Substitutions in a minibinder against a bacterial DUF3224 protein

The target was a bacterial protein containing a DUF3224 domain, a domain of unknown function. Its binding site lay mostly on beta strands, with hydrophobic residues such as Leu14, Met45, Tyr58, Met83 and Val114, the charged Arg49, and loops carrying Glu53 and Pro116.

Target sequence: MGKSEATGTFEVRLTPAESGDGPIGTLSIDKTFQGDLQGTSVGQMLAFRTPVEGSAGYVAMERVTGTLAGRHGSFTLQHNGLMDRGAPSLAVVVVPDSGTDGLSGLTGTMEIIVSPGRHDYCFHYGLPA

The starting design was a helical minibinder of 63 residues: RLSIEELFSKKVSYEEAKEIAKEYLEEEGLEDPDEPAQFFVFLIRVVGFAPSDEELKKYFLGQ

Predicted starting complex, target first:
Amino acid sequence: MGKSEATGTFEVRLTPAESGDGPIGTLSIDKTFQGDLQGTSVGQMLAFRTPVEGSAGYVAMERVTGTLAGRHGSFTLQHNGLMDRGAPSLAVVVVPDSGTDGLSGLTGTMEIIVSPGRHDYCFHYGLPA
Amino acid sequence: RLSIEELFSKKVSYEEAKEIAKEYLEEEGLEDPDEPAQFFVFLIRVVGFAPSDEELKKYFLGQ
Repeated sequence: MGKSEATGTFEVRLTPAESGDGPIGTLSIDKTFQGDLQGTSVGQMLAFRTPVEGSAGYVAMERVTGTLAGRHGSFTLQHNGLMDRGAPSLAVVVVPDSGTDGLSGLTGTMEIIVSPGRHDYCFHYGLPA
Repeated sequence: RLSIEELFSKKVSYEEAKEIAKEYLEEEGLEDPDEPAQFFVFLIRVVGFAPSDEELKKYFLGQ
């Protein structure tokens, strides 16, 4: 198994669900990835805010279809994000065995770096030989 | 006044980031920005999402 790093940018749209009146917010995710990972994704996000300032959380699943290291396929990313009284944490991981075709057996984690008008990613991944 | 770029920096505290977000949302027309500013900070620092002006209006101004 080789371990590699892919970097680039993505465009993202989060769209609140029309029927989301309950305490858990629901949003759809649409991304376009550029750079070492090239493709698009579609997904769903659930978010919950507490009455304690700076404490909230979200989860998401997004299905990516694209090309990585010359291999075409799809895979699923799972997000688990928290803010604990202002202290942020986020994990974005490849769902085990979610890779297809050229990306079968893909594992990994993704870091997201955000700045005004810009979303960068660093994807630490493994692919079987 | 602190710039929007500092909102994206992890060098400022949560409280400083919230105040930057509040000022930004007030300039965009929001009259009661406290809870929206908390969500804006959450989107940036946890979710990794930098909403556009149009998305801010949808999320926070009901447009």

All structures and binding outcomes here were computed by a prediction model, not measured. Each mutant was made from and compared with the reference, meaning the best design up to that point. Substitutions, always in the binder, were carried forward only when a mutant became the reference.

Mutant 1. With leucine 43 changed to methionine, the predicted hold on the target was about as firm as the reference's. Both side chains, on helix 3, only grazed target Leu14. Exchanging similarly sized hydrophobic residues at such a marginal contact apparently mattered little, and leucine stayed.

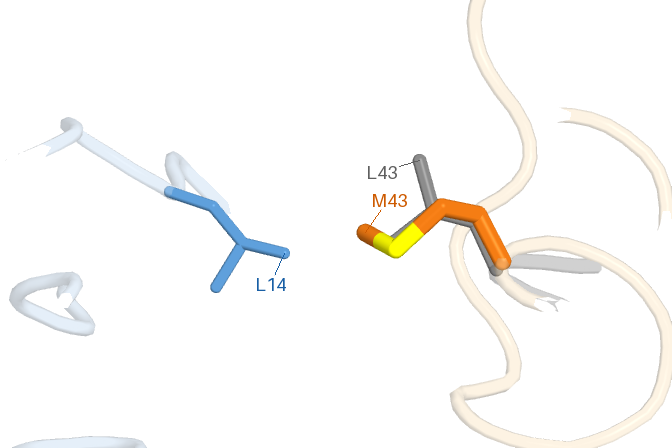
Leucine 43 to methionine beside target Leu14, with the old side chain gray, the new one orange and target residues blue. Dashes in these pictures mark polar contacts in a single prediction; some don't hold up in repeat predictions, and the text doesn't count them.

Mutant 2. Phenylalanine 49 to threonine, together with tyrosine 59 to phenylalanine, was predicted to bind more weakly than the reference. Phe49, in a loop, had rested on target Val12 and Leu14. Tyr59, on helix 4, had lain against target Leu14 and Pro16 and hydrogen-bonded to the Leu14 backbone. The mutant could not be placed reliably, so either the smaller hydrophobic surface at 49 or the missing hydroxyl at 59 might have been responsible.

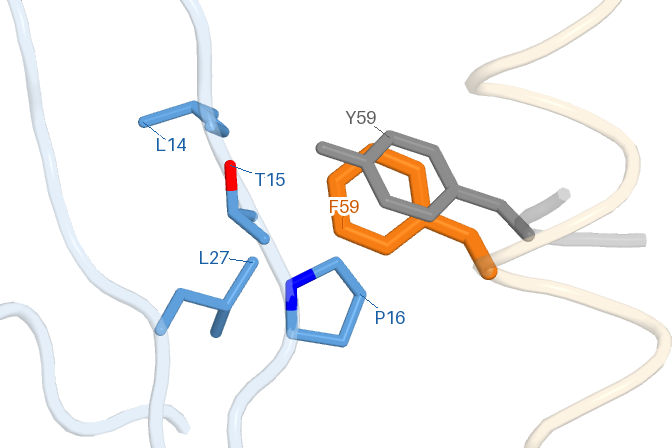
Tyrosine 59 to phenylalanine, with target Leu14, Thr15, Pro16 and Leu27.

Mutant 3. With phenylalanine 8 to tyrosine and glutamine 38 to glutamate, predicted recognition of the target improved. On helix 1, Tyr8 covered target Val114, Ser115 and Pro116 as phenylalanine had. On helix 3, Glu38 kept glutamine's contact with target Glu53 and added a salt bridge to Arg49 and a hydrogen bond to the Gly54 backbone. These plausibly outweighed having both Glu38 and binder Asp34 near the like charge of Glu53, although the pairing left the credit unassigned. This mutant became the reference.

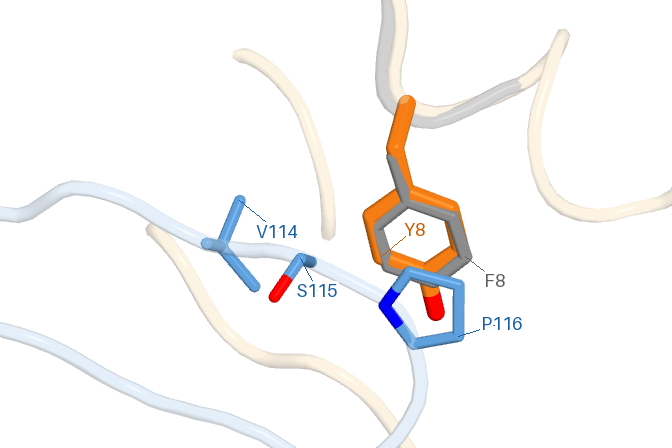
Phenylalanine 8 to tyrosine, with target Val114, Ser115 and Pro116.

Mutant 4. Tyrosine 8 to histidine gave a far looser predicted hold than the reference had. No trustworthy binding arrangement emerged to replace the one with tyrosine on target Val114, Ser115 and Pro116. Histidine's smaller, more polar ring was probably a poor cover for this largely nonpolar patch.

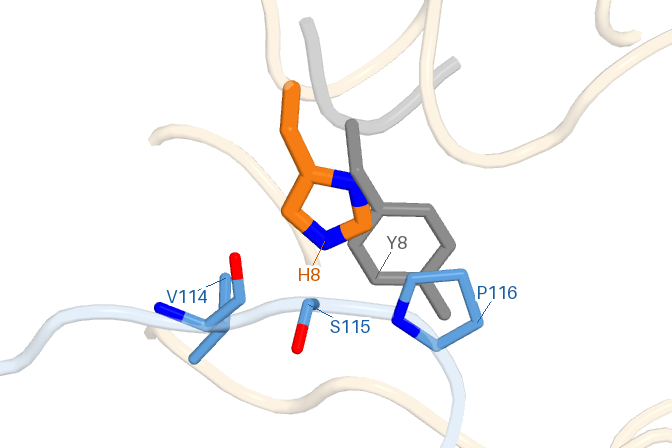
Tyrosine 8 to histidine, with target Val114, Ser115 and Pro116.

Mutant 5. Tyrosine 14 to serine was expected to bind far more weakly than the reference. From helix 2, the tyrosine had spanned target Glu53, Gly54, Met83 and Gly86. The mutant's position was uncertain, but serine was presumably too short to reach across these residues. Glycines leave backbone exposed, which a flat ring can cover well.

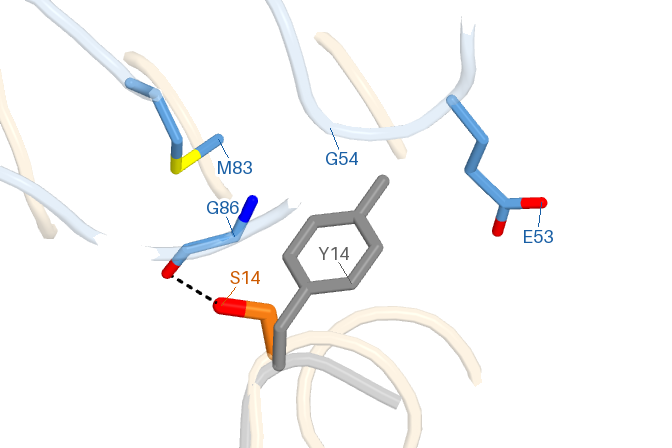
Tyrosine 14 to serine, with target Glu53, Gly54, Met83 and Gly86.

Mutant 6. After glutamate 38 was changed to leucine, modelled recognition was poorer than in the reference. Leucine still touched target Glu53 but could form neither the Arg49 salt bridge nor the Gly54 hydrogen bond. Binder Tyr14 also lost its packing on Glu53, and binder Glu15 replaced Asp34 near that residue's charge. Removing the repulsion at position 38 apparently did not repay the lost polar bonds.

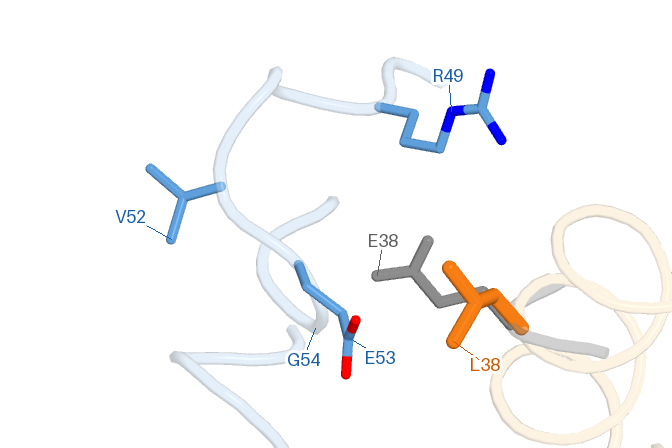
Glutamate 38 to leucine, with target Arg49, Val52, Glu53 and Gly54.

Mutant 7. Combining phenylalanine 42 to leucine with valine 47 to phenylalanine left the computed hold far looser than the reference's. Both positions were on helix 3. Leu42 kept target Ala56 and Met83 and reached Arg49, but gave up Gly57 and Tyr58, while Phe47 kept Tyr58 and lost Met45. Elsewhere, binder Ala50 picked up target Gly117, but Glu35 left target Arg49, and Tyr59 lost its hydrogen bond and its contact with target Pro16. Redistributing bulk along the helix seemed to unsettle the wider fit, though neither substitution could be singled out.

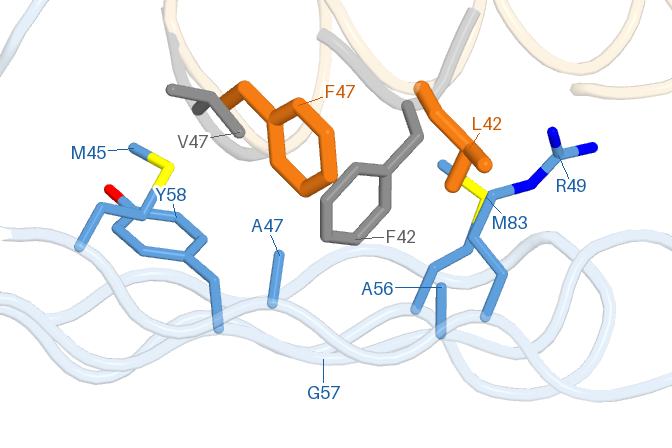
Phenylalanine 42 to leucine and valine 47 to phenylalanine, with target Met45, Arg49, Ala56, Gly57, Tyr58 and Met83.

Mutant 8. Tyrosine 8 to histidine plus alanine 50 to glutamine was predicted to bind far more weakly than the reference. Ala50, in the loop after helix 3, had touched target His119 and hydrogen-bonded to it through its own backbone. There was no dependable model of the new complex. Since His8 alone had already caused a large drop, little could be learned about glutamine.

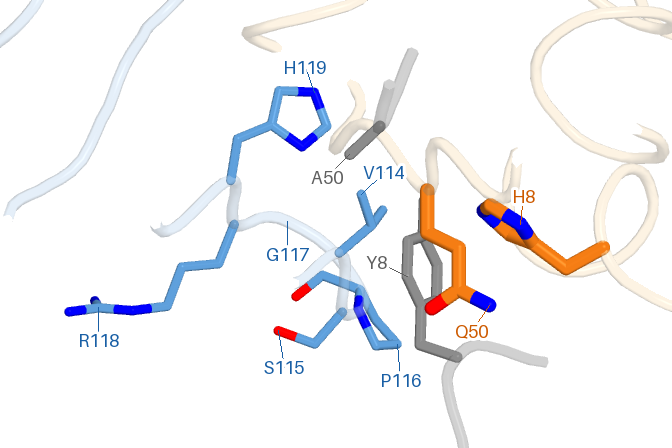
Tyrosine 8 to histidine and alanine 50 to glutamine, with the target stretch from Val114 to His119.

Mutant 9. With glutamate 38 to asparagine and phenylalanine 42 to leucine, predicted recognition was far poorer than in the reference. The binder had no convincing placement. Asparagine removed the charge that had paired with target Arg49, and leucine removed the ring that had covered Ala56, Gly57, Tyr58 and Met83. Either could have hurt, although Leu42 had now appeared in two large losses.

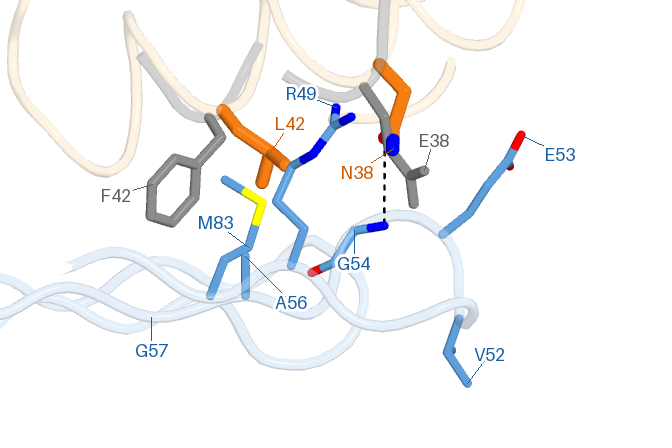
Glutamate 38 to asparagine and phenylalanine 42 to leucine, with target Arg49, Glu53, Gly54, Ala56, Gly57 and Met83.

Mutant 10. Phenylalanine 49 to asparagine, with alanine 50 to proline, made the modelled grip far looser than the reference's. The new contacts could not be established. Asparagine offered little hydrophobic surface for target Val12 and Leu14, while proline restricts the backbone and lacks an amide hydrogen, so it might have disturbed the bond to target His119. The two effects could not be separated.

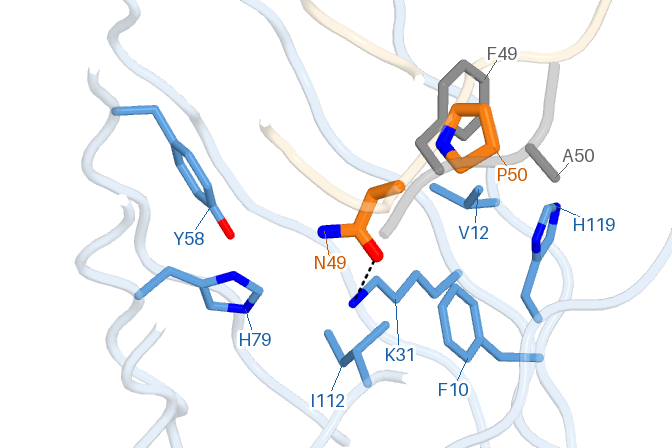
Phenylalanine 49 to asparagine and alanine 50 to proline, with target Phe10, Val12, Tyr58, Ile112 and His119.

Mutant 11. Valine 46 to tyrosine was expected to bind far more weakly than the reference. The valine, on helix 3, had nestled among target Tyr58, Gly81, Leu82, Met83 and Pro88. No reliable pose was found with tyrosine, most likely because its ring was too large for this enclosed spot.

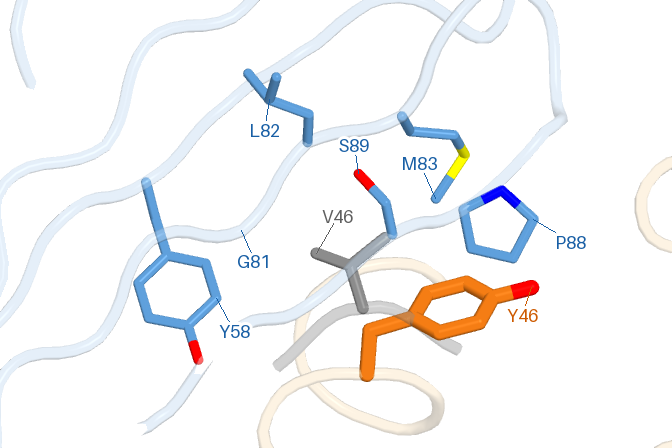
Valine 46 to tyrosine, with target Tyr58, Gly81, Leu82, Met83, Pro88 and Ser89.

Mutant 12. With tyrosine 14 to histidine and glycine 48 to leucine, computed recognition fell below that of the reference. His14 kept the tyrosine's target neighbours, and Leu48 packed against target Leu90, Ile112 and Val114 from a loop position where glycine had made only glancing contact. Binder Phe39 also reached target Arg49, but the Glu38 salt bridge was lost, as was the contact between binder Arg45 and target Pro88. The added packing may have come at the cost of shifting helix 3, though the smaller ring at 14 could also have been responsible.

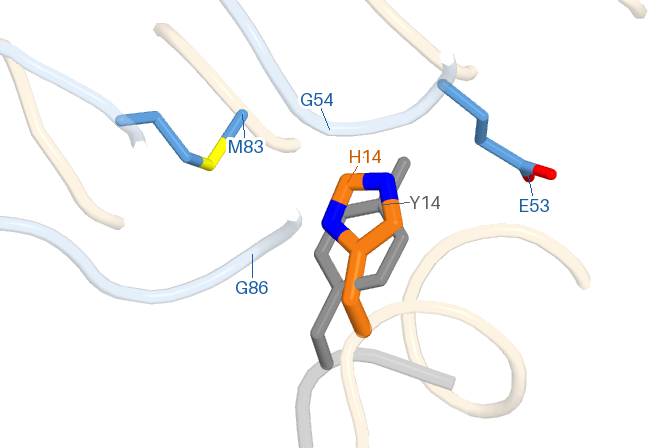
Tyrosine 14 to histidine, with target Glu53, Gly54, Met83 and Gly86.

Mutant 13. Tyrosine 8 to methionine had a far looser predicted hold than the reference. Methionine still touched target Val114, Ser115 and Pro116, and binder Tyr59 lost its hydrogen bond to target Leu14. That hardly explained so large a drop. Taken with the histidine result, it suggested that this patch preferred a broad, six-membered aromatic ring, which can stack against proline.

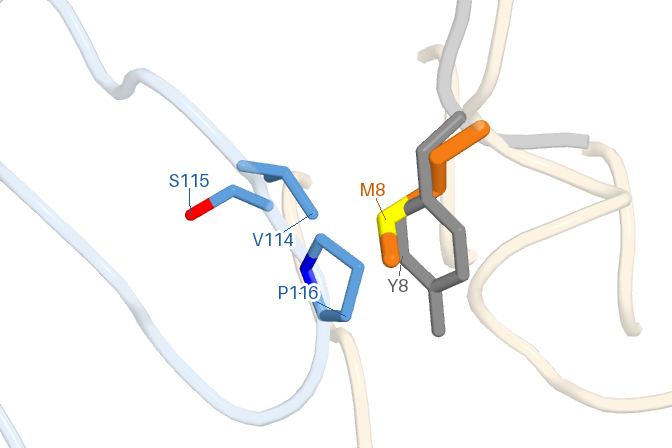
Tyrosine 8 to methionine, with target Val114, Ser115 and Pro116.

Mutant 14. Leucine 43 to phenylalanine, paired with arginine 45 to alanine, was predicted to bind far more weakly than the reference. Its position on the target remained unresolved. Leu43 had only brushed target Leu14 and had tolerated methionine, but a rigid ring might have crowded helix 3. Alanine also removed the long side chain that had leaned on target Pro88, so the cause stayed open.

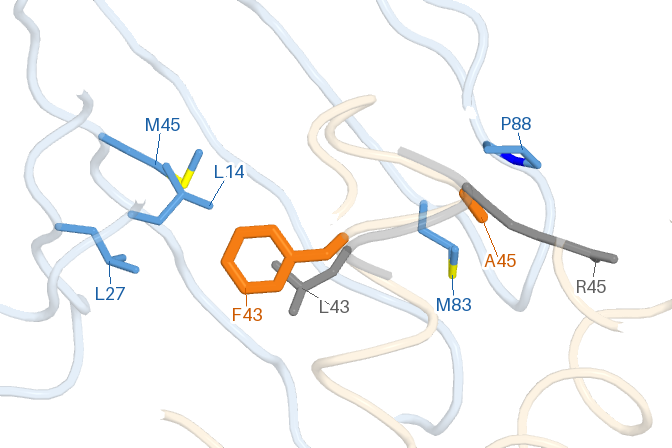
Leucine 43 to phenylalanine and arginine 45 to alanine, with target Leu14, Leu27, Met45, Met83 and Pro88.

Mutant 15. With glutamate 38 to asparagine alone, predicted recognition was poorer than in the reference. The shorter, neutral side chain scarcely reached target Glu53 and lost the bonds to Arg49 and Gly54, while binder Arg45 came away from target Pro88. As with leucine, this pointed to the value of glutamate's charge and reach. The drop was smaller than in mutant 9, implying that Leu42 had added to the loss there.

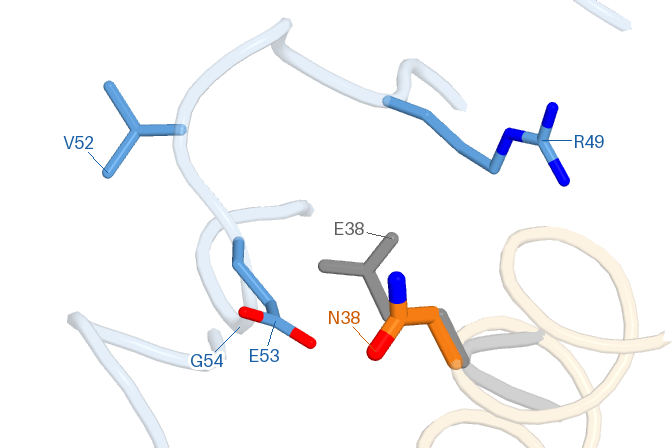
Glutamate 38 to asparagine, with target Arg49, Val52, Glu53 and Gly54.

Mutant 16. Changing glutamate 55 to tyrosine made the computed hold firmer than the reference's. On helix 4, glutamate had merely skimmed target Val12 and Arg13, whereas tyrosine packed against Leu14 and hydrogen-bonded to its backbone. Binder Tyr59 gave up its own bond to that backbone, and Glu38 lost its bond to target Gly54. The gain probably came from supplying both a ring and a hydrogen bond at a previously underused position. This mutant became the reference.

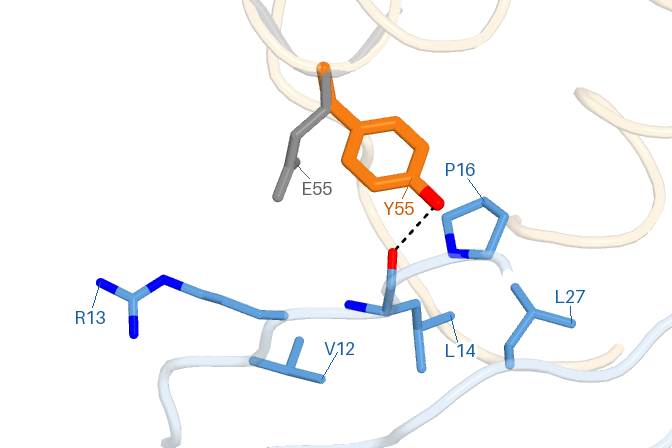
Glutamate 55 to tyrosine, with target Val12, Arg13, Leu14, Pro16 and Leu27.

Mutant 17. Tyrosine 14 to glutamine, together with arginine 45 to tryptophan, was expected to bind more weakly than the new reference. There, Tyr14 had hydrogen-bonded to target Glu53 in addition to its packing, but glutamine retained only Gly86. Trp45 kept target Pro88 and added Met83. Binder Glu5 and Lys18 lost their packing on target Pro116 and Glu53 respectively, and the Glu38 salt bridge disappeared. Losing the ring at 14 was a plausible cause, consistent with serine, but tryptophan's part was not isolated.

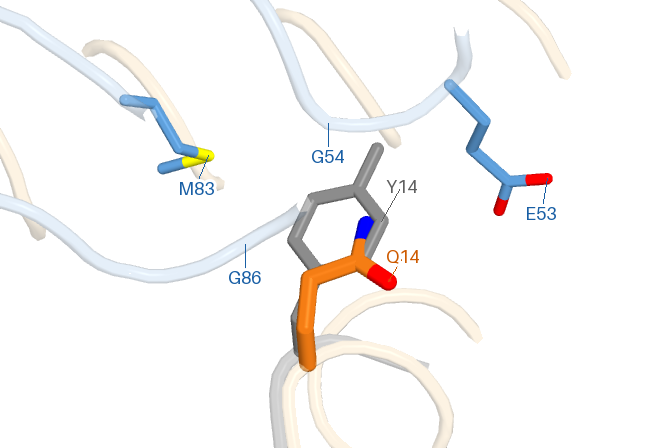
Tyrosine 14 to glutamine, with target Glu53, Gly54, Met83 and Gly86.

Mutant 18. With tyrosine 59 changed to glutamate, modelled recognition was poorer than in the reference. Both side chains touched target Pro16, and binder Glu38 even regained its hydrogen bond to target Gly54, so the contacts alone did not account for the decline. A charged, flexible side chain was perhaps a poorer partner for proline than an aromatic ring.

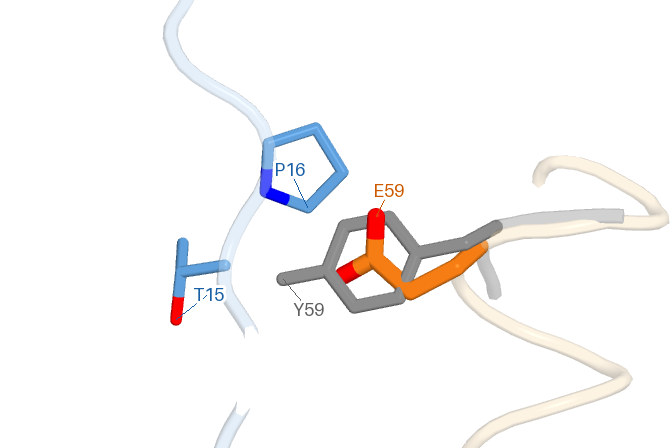
Tyrosine 59 to glutamate, with target Thr15 and Pro16.

The best design overall was mutant 16, which carried phenylalanine 8 to tyrosine, glutamine 38 to glutamate and glutamate 55 to tyrosine. It was predicted to bind far better than the starting design, with a confidently modelled interface.

Final sequence: RLSIEELYSKKVSYEEAKEIAKEYLEEEGLEDPDEPAEFFVFLIRVVGFAPSDEYLKKYFLGQ

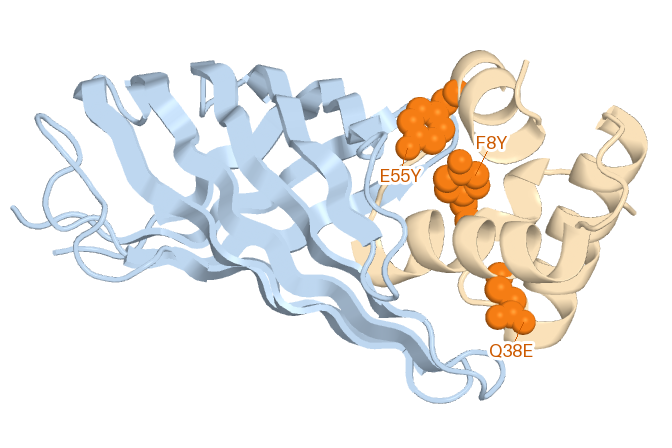
The final complex, with the target pale blue, the binder pale orange and the side chains that differ from the start as orange spheres.

For this target, the predictions favored aromatic rings spread around a closely fitted helix 3. They preferred tyrosine at binder position 8 over target Val114 to Pro116, where phenylalanine also packed, and at 14 across target Glu53, Gly54, Met83 and Gly86. Tyrosines at 55 and 59 served target Leu14 and Pro16. On helix 3, they favored a compact valine at 46, glutamate at 38 to pair with target Arg49 and, less directly, phenylalanine at 42 against target Tyr58 and Met83. Binder Arg45, Val47, Phe49 and Ala50 also lined the interface, but were only changed alongside other residues, so their individual needs remained uncertain.

The predictions argued against histidine or methionine at 8, serine at 14, leucine or asparagine at 38, a bulky ring at 46 and glutamate at 59. The larger side chain they did reward on its own was at 55, where a marginal contact became packing and a hydrogen bond to the target's backbone.